Scientist: The target is the Cupin domain protein from Rhodobacterales.
Target sequence: MEIKRGAVRNEGPADPEYFTGEVYMSNLSKHEAPGRTGVLSVRFSPGGRTNWHTHPYGQTLVVTDGNGWVQKDGDAKQEIAPGDVVVIPAGVRHWHGATDTSQMTHIAIGERDEIGTAHWEEAVSDADYLG
Starting nanobody, numbered straight along the chain: QVQLVESGGGLVQAGGSLRLSCAASESLSSFALAGWFRQAPGPEREFVATIRIRTGKTYYRNSVKGRFTISRDNAKNTVYLQMNNMKPEDTAVYYCAAPPPSIGFSADFFDYWGQGTQVTVSS

Predicted complex (target, then binder):
Amino acid sequence: MEIKRGAVRNEGPADPEYFTGEVYMSNLSKHEAPGRTGVLSVRFSPGGRTNWHTHPYGQTLVVTDGNGWVQKDGDAKQEIAPGDVVVIPAGVRHWHGATDTSQMTHIAIGERDEIGTAHWEEAVSDADYLG
Amino acid sequence: QVQLVESGGGLVQAGGSLRLSCAASESLSSFALAGWFRQAPGPEREFVATIRIRTGKTYYRNSVKGRFTISRDNAKNTVYLQMNNMKPEDTAVYYCAAPPPSIGFSADFFDYWGQGTQVTVSS
Repeated sequence: MEIKRGAVRNEGPADPEYFTGEVYMSNLSKHEAPGRTGVLSVRFSPGGRTNWHTHPYGQTLVVTDGNGWVQKDGDAKQEIAPGDVVVIPAGVRHWHGATDTSQMTHIAIGERDEIGTAHWEEAVSDADYLG
Repeated sequence: QVQLVESGGGLVQAGGSLRLSCAASESLSSFALAGWFRQAPGPEREFVATIRIRTGKTYYRNSVKGRFTISRDNAKNTVYLQMNNMKPEDTAVYYCAAPPPSIGFSADFFDYWGQGTQVTVSS
């Protein structure tokens, strides 16, 4: 059993291949086989966001601070706020991030397959992000 | 098991230069990324630089950008960190690391670590 203390965090920049803007993250937990669950904390500066992507086993986001946006491909963008839980089904193409005026932090929960927890696609343009 | 071995650490005066090497026990082409981290006294290993092995694309911690250069030599299975214009704040144990595929550069994403090499910058 391990306790990762909140006062000591290994936060680092997100890989700019998969994220736009200033984005930072911590790897909160990773269960070894036969478990597949991964838990991240992700902190987006205003304008920060993921690329479009899918998750082979879905993704759950828990917003802990600030205000953000999430968009399923083909749907209107939706605002998310602290306490909100976003349940994204497997294979659903989407993105999420902070709004243009607020930072946002969320916990992300997902399961890994052979290639990872996400299948990454193109960046979200400023036009789509603000649209 | 992948093994990473750092070398090239030592004592250097402020403003000086030092080059670190990280030899991998297998082909670098087996990795998507390689990186350098450092640890001053304290619990955290902080990100310094990464390189994408196939493309050569690099990313740097802001405080070292313009002074440090990460590079690789695939034929020698070696990653380098050239450190120029060194400052006392650069004093740390430097670690070479390689992840499985990851989406971020925090130390928690990296599974394979060397033993570290001490770098000391005197004023």
Structures here are computed, and so is every verdict on whether a mutation strengthens, weakens or preserves binding; nothing is measured. The first variant combines L to I at position 28 in CDR1 with P to E at position 101 in CDR3. How does it fare?

Colleague: It is predicted to stabilize the complex, so both mutations join the working design. Neither L28 nor its replacement has a steady target contact. P101 has none either, but E101 forms a salt bridge with the target's R112. Elsewhere, the binder's R52 now rests against Y18 and its F109 reaches S26. The likeliest reason is the new pairing of opposite charges, though the two mutations aren't separated.

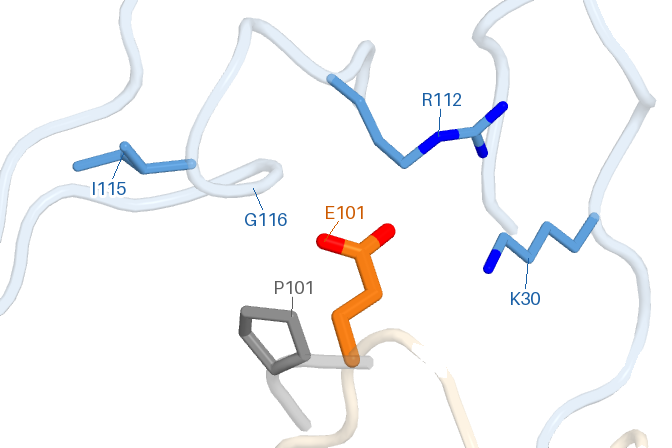
P to E at position 101, with the old side chain in gray, the new one in orange and the target's K30, R112, I115 and G116 in blue. Only one of the repeated predictions is pictured each time, with dashes for its possible hydrogen bonds; some don't hold up in repeat predictions, and the text doesn't count them.

Scientist: Next is D to Q at position 108, also in CDR3. What does that do?

Colleague: This one is predicted to destabilize the complex, and the working design stays as it was. D108 lies against the target's N27, and its backbone hydrogen-bonds to that residue. Q108 still touches N27, but the backbone hydrogen bond is gone. So are three contacts made by other binder residues: R52 with Y18, E101 with R112, and F109 with S26. Glutamine is similar in polarity but longer and uncharged, which may be enough to unsettle the loop.

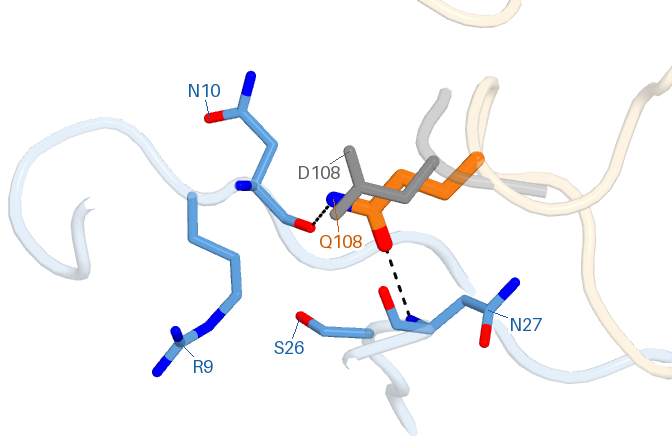
D to Q at position 108, shown with the target's R9, N10, S26 and N27.

Scientist: Then a pair in CDR3: F to E at position 105 and F to L at position 109.

Colleague: That pair is predicted to destabilize the complex strongly, so neither is kept. In the working design, F105 sits against the target's P13, D15 and P16 and pairs backbone to backbone with P13. F109 covers M25, S26, N27 and L40. With both changed, the model gives no placement worth trusting, so the new contacts can't be read. Both replacements lack an aromatic ring, which may be what these surfaces miss. The blame can't be divided between them.

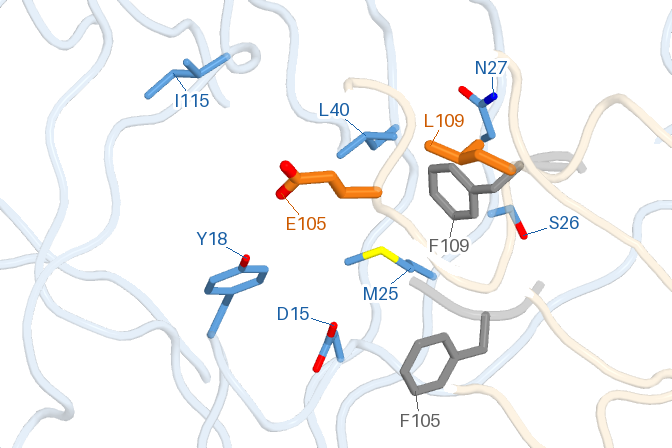
F to E at position 105 and F to L at position 109, with the variant laid onto the earlier design's pose, near the target's D15, Y18, M25, S26, N27, L40 and I115.

Scientist: What about L to F at position 33, in CDR1?

Colleague: Stability is predicted to be about unchanged, and the mutation isn't carried forward. L33 has no steady target contact, and F33 only grazes the target's D15. This variant also loses the R52 contact with Y18 and the salt bridge from E101 to R112. Since the prediction hardly moves, that salt bridge may matter less than it first appears.

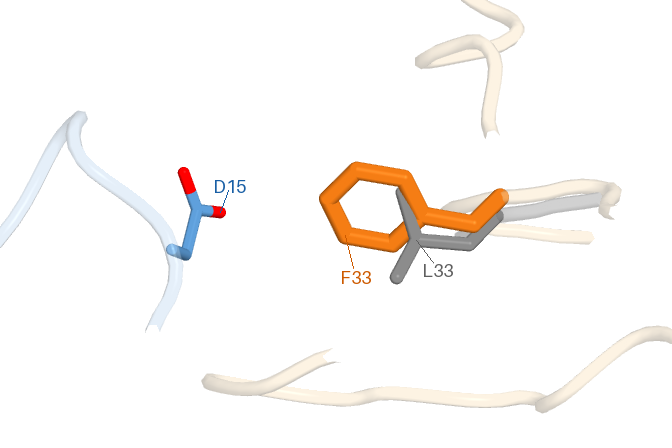
L to F at position 33, beside the target's D15.

Scientist: The next variant has three mutations: K to H at position 57 and Y to F at position 59, both in CDR2, plus G to F at position 104 in CDR3.

Colleague: Together they are predicted to destabilize the complex by a wide margin, and the working design stands. K57 forms a salt bridge with the target's E17. Y59 hydrogen-bonds to that same glutamate and rests on P16, while G104 just skims P13, A14, D15 and M25. No reliable pose emerges for the variant. One plausible factor is a poorer match to E17, because histidine is mostly neutral and phenylalanine has no hydroxyl. The three mutations aren't tested apart here.

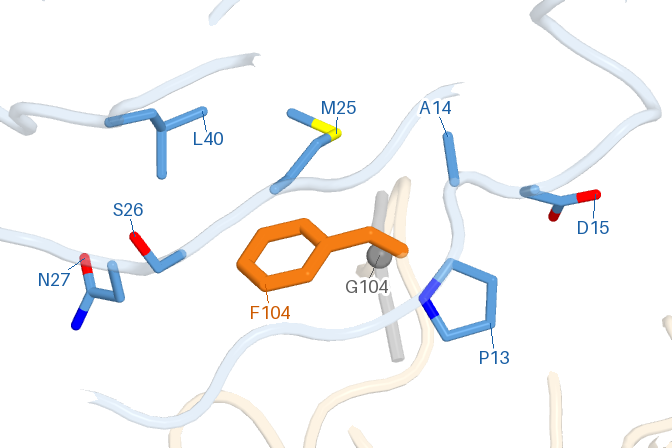
G to F at position 104, with the target's P13, A14, D15, M25, S26, N27 and L40.

Scientist: And Y to E at position 59 with E to D at position 101 and I to G at position 103?

Colleague: Again the complex is predicted to be strongly destabilized, and nothing is adopted. Y59 and E101 have the contacts already described, with P16 and E17 for the first and R112 for the second. I103, in CDR3, is well buried: it touches the target's Y18, M25 and W120 and pairs backbone to backbone with D15. The variant's own pose is too uncertain to interpret. Glycine has no side chain to offer that greasy patch, which may contribute, but three changes at once leave the cause open.

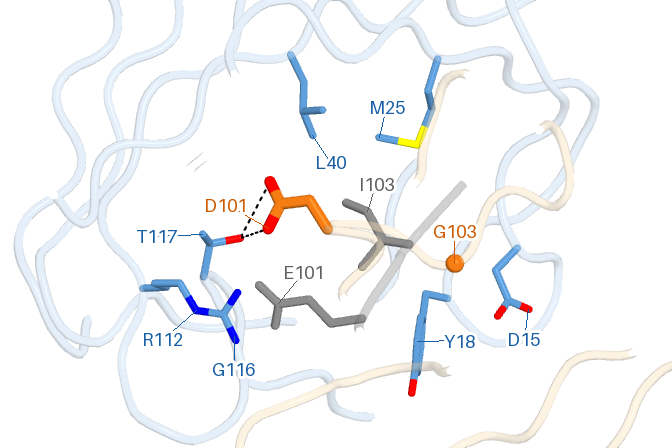
I to G at position 103 and E to D at position 101, near the target's D15, Y18, M25, L40, R112, G116 and T117.

Scientist: Now G to A at position 104, F to M at position 105 and F to L at position 109, all in CDR3.

Colleague: The prediction is a large destabilization, so the working design is unchanged. G104 makes only glancing contacts, whereas F105 and F109 cover the prolines and the M25 to L40 surface. The model can't place the altered loop with any confidence. Methionine and leucine are both hydrophobic, so greasiness alone may not replace the two aromatic rings. That remains an inference about the set, not about either position.

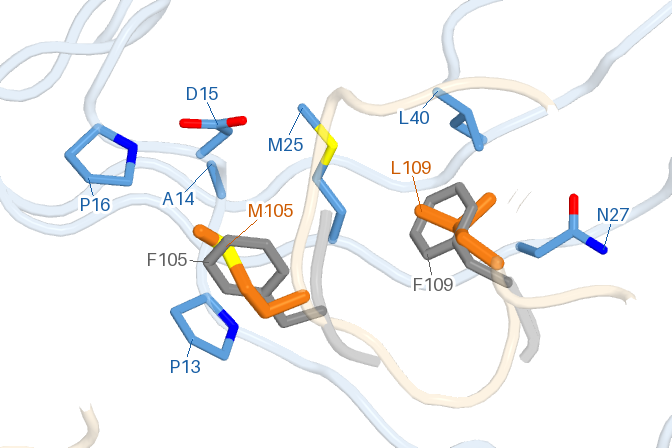
F to M at position 105 and F to L at position 109, with the target's P13, A14, D15, P16, M25, N27 and L40.

Scientist: Here is a single mutation: Y to R at position 59.

Colleague: On its own, it is predicted to destabilize the complex strongly, and Y59 stays. The contacts don't explain this. R59 forms salt bridges with the target's D15 and E17 and still lies against P16 and E17, which looks favorable on paper. What disappears is the tyrosine's ring and its hydrogen bond to E17. The lesson is that adding opposite charges doesn't guarantee a better prediction.

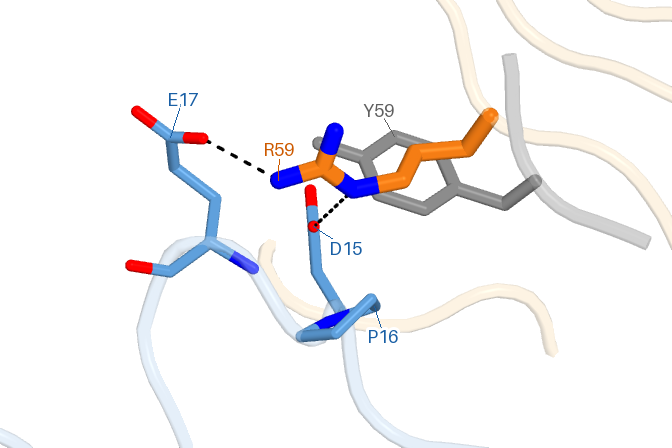
Y to R at position 59, facing the target's D15, P16 and E17.

Scientist: Next, E to L at position 101, I to Y at position 103 and G to V at position 104.

Colleague: This variant is predicted to be strongly destabilizing, and none of it is retained. Leucine can't form E101's salt bridge with R112, but the variant with F33 lost that link at no predicted cost, so it probably isn't the whole story. I103 fits against the target's Y18, M25 and W120. Tyrosine is bulkier and more polar, and may suit that patch less well. With no dependable pose and three mutations together, the cause stays unresolved.

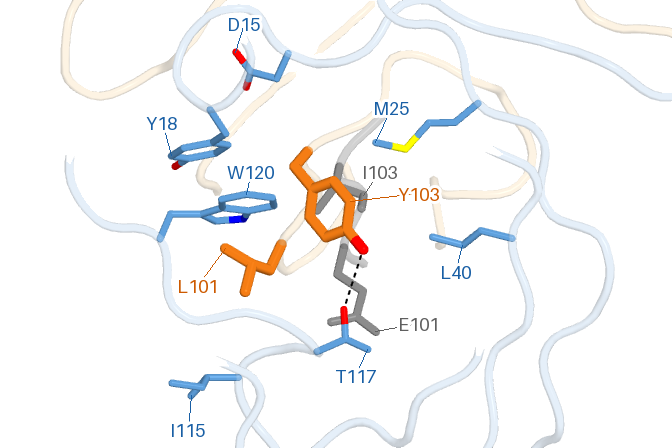
I to Y at position 103 and E to L at position 101, near the target's D15, Y18, M25, L40, I115, T117 and W120.

Scientist: Then Y to W at position 59, F to M at position 105 and S to R at position 106.

Colleague: A strong destabilization is predicted here too, and the working design holds. S106, in CDR3, sits against the target's E11, so an arginine there might look attractive on charge alone. The model finds no trustworthy arrangement in which to check that. The variant also loses the ring of F105 beside P13 and P16, a possible reason for the result. W59 keeps an aromatic ring, but its own effect is hidden by the other two mutations.

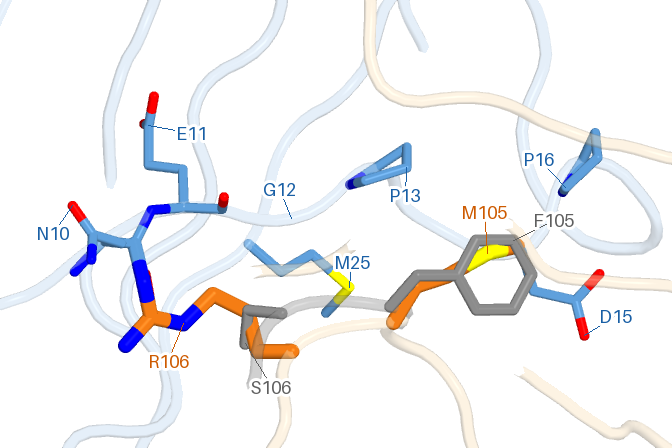
S to R at position 106 and F to M at position 105, with the target's N10, E11, G12, P13, D15, P16 and M25.

Scientist: What happens with Y to E at position 59 and F to I at position 105?

Colleague: The complex is predicted to be strongly destabilized, and both original residues remain. Y59 rests on the target's P16, and F105 touches P13, D15 and P16. The replacements remove both aromatic rings next to those prolines, which may be the shared weakness. Their new contacts can't be judged, because the predicted pose is unreliable, and neither mutation can be singled out.

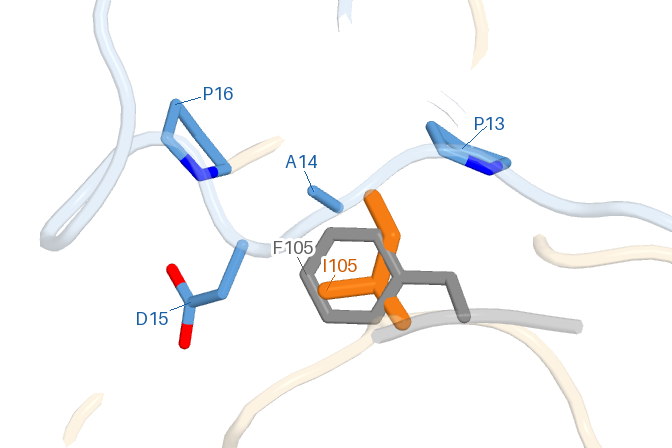
F to I at position 105, beside the target's P13, A14, D15 and P16.

Scientist: Now I to W at position 53 in CDR2, with P to A at position 100 and G to L at position 104 in CDR3.

Colleague: This combination is predicted to stabilize the complex, so all three mutations enter the working design. Position 53 has no steady target contact before or after. P100 skims K30, and A100 loses even that. L104 settles against the target's M25, where G104 made only light contact. Other binder residues shift too. R52 gains a salt bridge with E17, E101 hydrogen-bonds to the backbone of T117, and S102 hydrogen-bonds to D15. In exchange, R52 and I103 leave Y18, and D108 no longer rests on N27. A hydrophobic contact with M25 may help, but the gain belongs to the set.

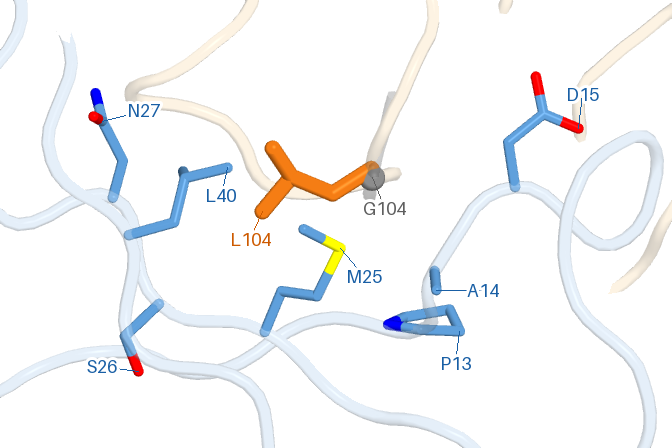
G to L at position 104, with the target's P13, A14, D15, M25, S26, N27 and L40.

Scientist: From there, E to I at position 101, S to G at position 102 and F to L at position 105.

Colleague: That is predicted to destabilize the complex strongly, and the working design doesn't change. E101 now touches the target's G116 and hydrogen-bonds to T117, S102 hydrogen-bonds to D15, and F105 keeps its place by the prolines. The variant has no pose firm enough to compare. Isoleucine and glycine have no side-chain groups to make those hydrogen bonds, which may contribute alongside the loss of the F105 ring. The effects aren't separated.

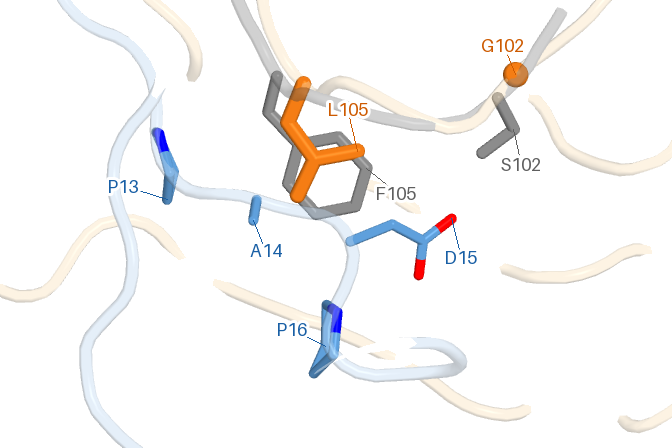
F to L at position 105 and S to G at position 102, near the target's P13, A14, D15 and P16.

Scientist: Suppose only position 104 goes back, L to G?

Colleague: The predicted stability stays about the same, and L104 remains in the working design. G104 gives up the contact with M25 and returns to grazing P13, A14, D15 and M25. S106 regains E11, while D108 touches N27 again and hydrogen-bonds to its backbone. Against that, E101 loses its hydrogen bond to the backbone of T117, and S102 loses D15. These gains and losses may roughly cancel. It also suggests that L104 adds little by itself, so the earlier improvement probably depends more on W53, A100 or the combination.

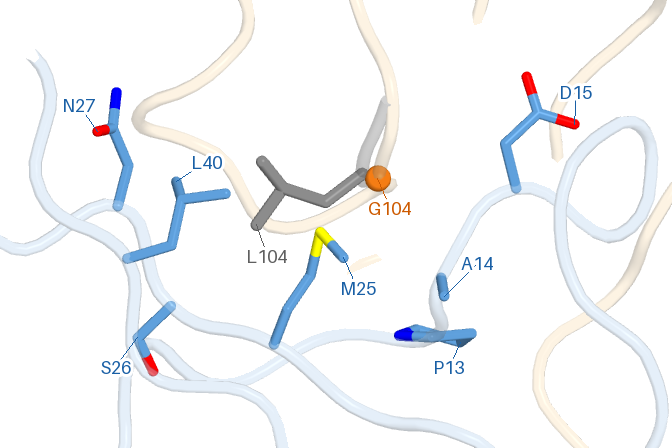
L to G at position 104, with the target's P13, A14, D15, M25, S26, N27 and L40.

Scientist: Next is A to E at position 32, in CDR1.

Colleague: It is predicted to stabilize the complex, and E32 is carried forward. A32 has no steady target contact. E32 lies against the target's Y18 and hydrogen-bonds to it, although it also brings a negative charge close to D15. F109 gains a backbone hydrogen bond to K30 as well. The new contact with Y18 may outweigh the repulsion from D15.

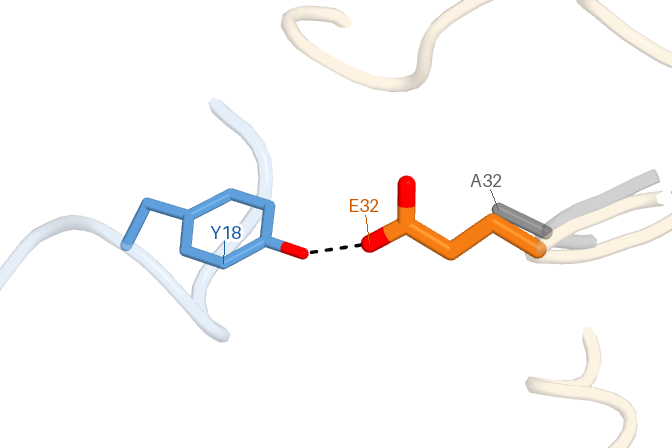
A to E at position 32, beside the target's Y18.

Scientist: How about R to S at position 52 in CDR2 with S to T at position 102 in CDR3?

Colleague: Predicted stability drops sharply, so R52 and S102 both stay. R52 forms salt bridges with the target's D15 and E17, and S102 hydrogen-bonds to D15. The variant's pose is too doubtful to show what replaces them. Serine is short and uncharged, so it can't balance those two acids, a likely contributor. Threonine keeps a hydroxyl, but its share of the effect isn't isolated.

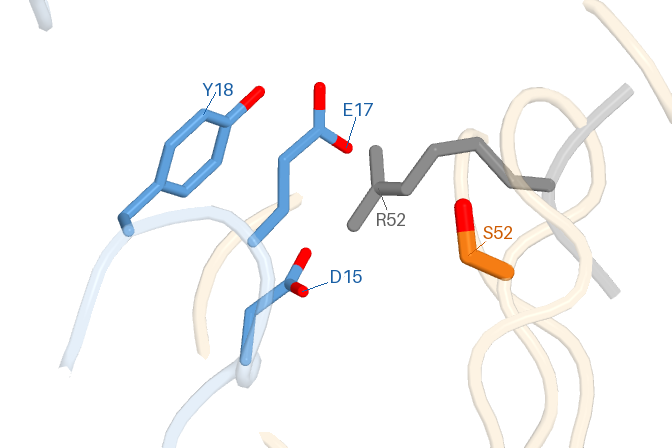
R to S at position 52, near the target's D15, E17 and Y18.

Scientist: And S to Y at position 102 with F to I at position 105?

Colleague: Another strong destabilization is predicted, and neither mutation is adopted. This time there is a pose to read, and the binder has shifted. Y102 makes a backbone hydrogen bond to the target's K30, and I105 lies against K30 and R112 instead of P13, D15 and P16. R52 gains contact with Y18, but E32 moves away from Y18 and D15, and I103 loses its backbone pairing with D15. Without the aromatic ring at 105, the loop may hold the proline stretch less well, though Y102 could equally be involved.

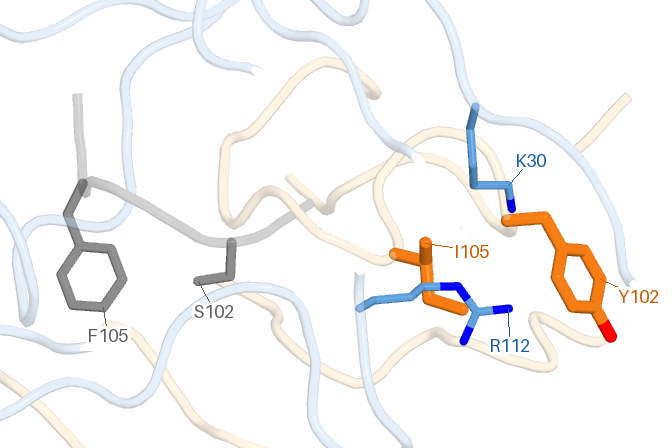
F to I at position 105 and S to Y at position 102, with the old binder laid onto the new pose, near the target's K30 and R112.

Scientist: Now L to F at position 33, P to V at position 99 and L to G at position 104, all together.

Colleague: The trio is predicted to stabilize the complex, and all three are carried forward. Direct contacts at these positions explain little. F33 grazes D15 just as L33 does, position 99 has no steady contact either way, and G104 gives up M25 and S26 for lighter touches. The gains lie elsewhere: P43 meets the target's V8, R45 makes a backbone hydrogen bond to N10, and S106 returns to E11. E32 loses Y18, so that contact can't be essential to the predicted gain. F33 and G104 each made little difference alone in earlier backgrounds, which leaves V99 or the combination as possible sources.

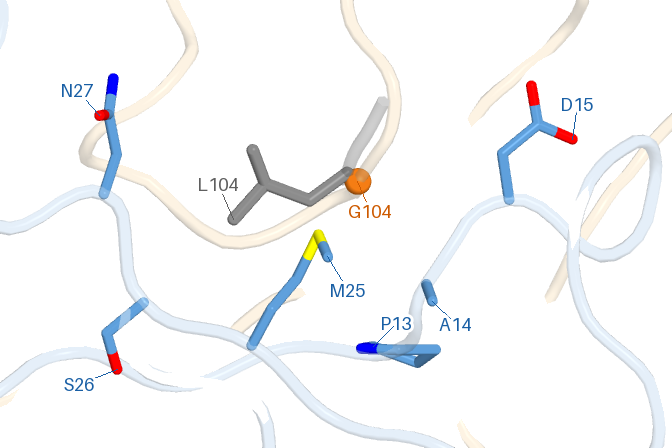
L to G at position 104, with the target's P13, A14, D15, M25, S26 and N27.

Scientist: Which design is the overall best, and how does it compare with the start?

Colleague: It is this latest working design, predicted to be far more stable in complex than the starting one. It carries I28, E32, F33, W53, V99, A100 and E101, with the original glycine back at position 104.
Final sequence: QVQLVESGGGLVQAGGSLRLSCAASESISSFEFAGWFRQAPGPEREFVATIRWRTGKTYYRNSVKGRFTISRDNAKNTVYLQMNNMKPEDTAVYYCAAVAESIGFSADFFDYWGQGTQVTVSS

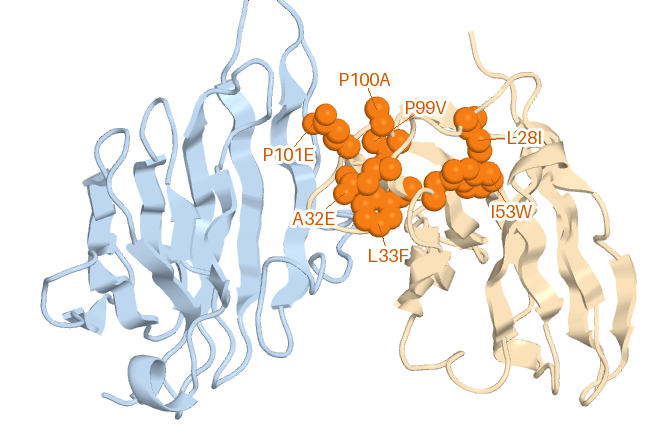
The whole final complex, with the target in pale blue, the binder in pale orange and the side chains that differ from the start as orange spheres.

Scientist: So what does this target want from a binder?

Colleague: The predictions favor a CDR3 that keeps its aromatic and greasy anchors. F105 covers the target's P13, D15 and P16, and every non-aromatic replacement tried there falls in a strongly destabilized variant, though always with other mutations. F109 against M25, N27 and L40, and I103 against Y18 and M25, look similar, with the same doubt.

In CDR2, they favor a tyrosine at 59 beside P16. Arginine fails there even alone, despite its new salt bridges. They also favor a positive charge at 52, facing the acidic D15, although its loss is tested only alongside another mutation. At the edge of CDR3, D108 is preferred to glutamine next to N27, and D111 forms a salt bridge with K30 that no variant tests.

Position 104 is more forgiving: glycine and leucine come out about equal, while the variants with alanine, valine or phenylalanine there carry other risky changes. Several improvements come with residues that hardly touch the target, so a lack of contact doesn't make a position irrelevant.

What the predictions advise against is trading the aromatic anchors for merely greasy or charged side chains, removing the positive charge at 52, or trusting one attractive new salt bridge as proof of a better design.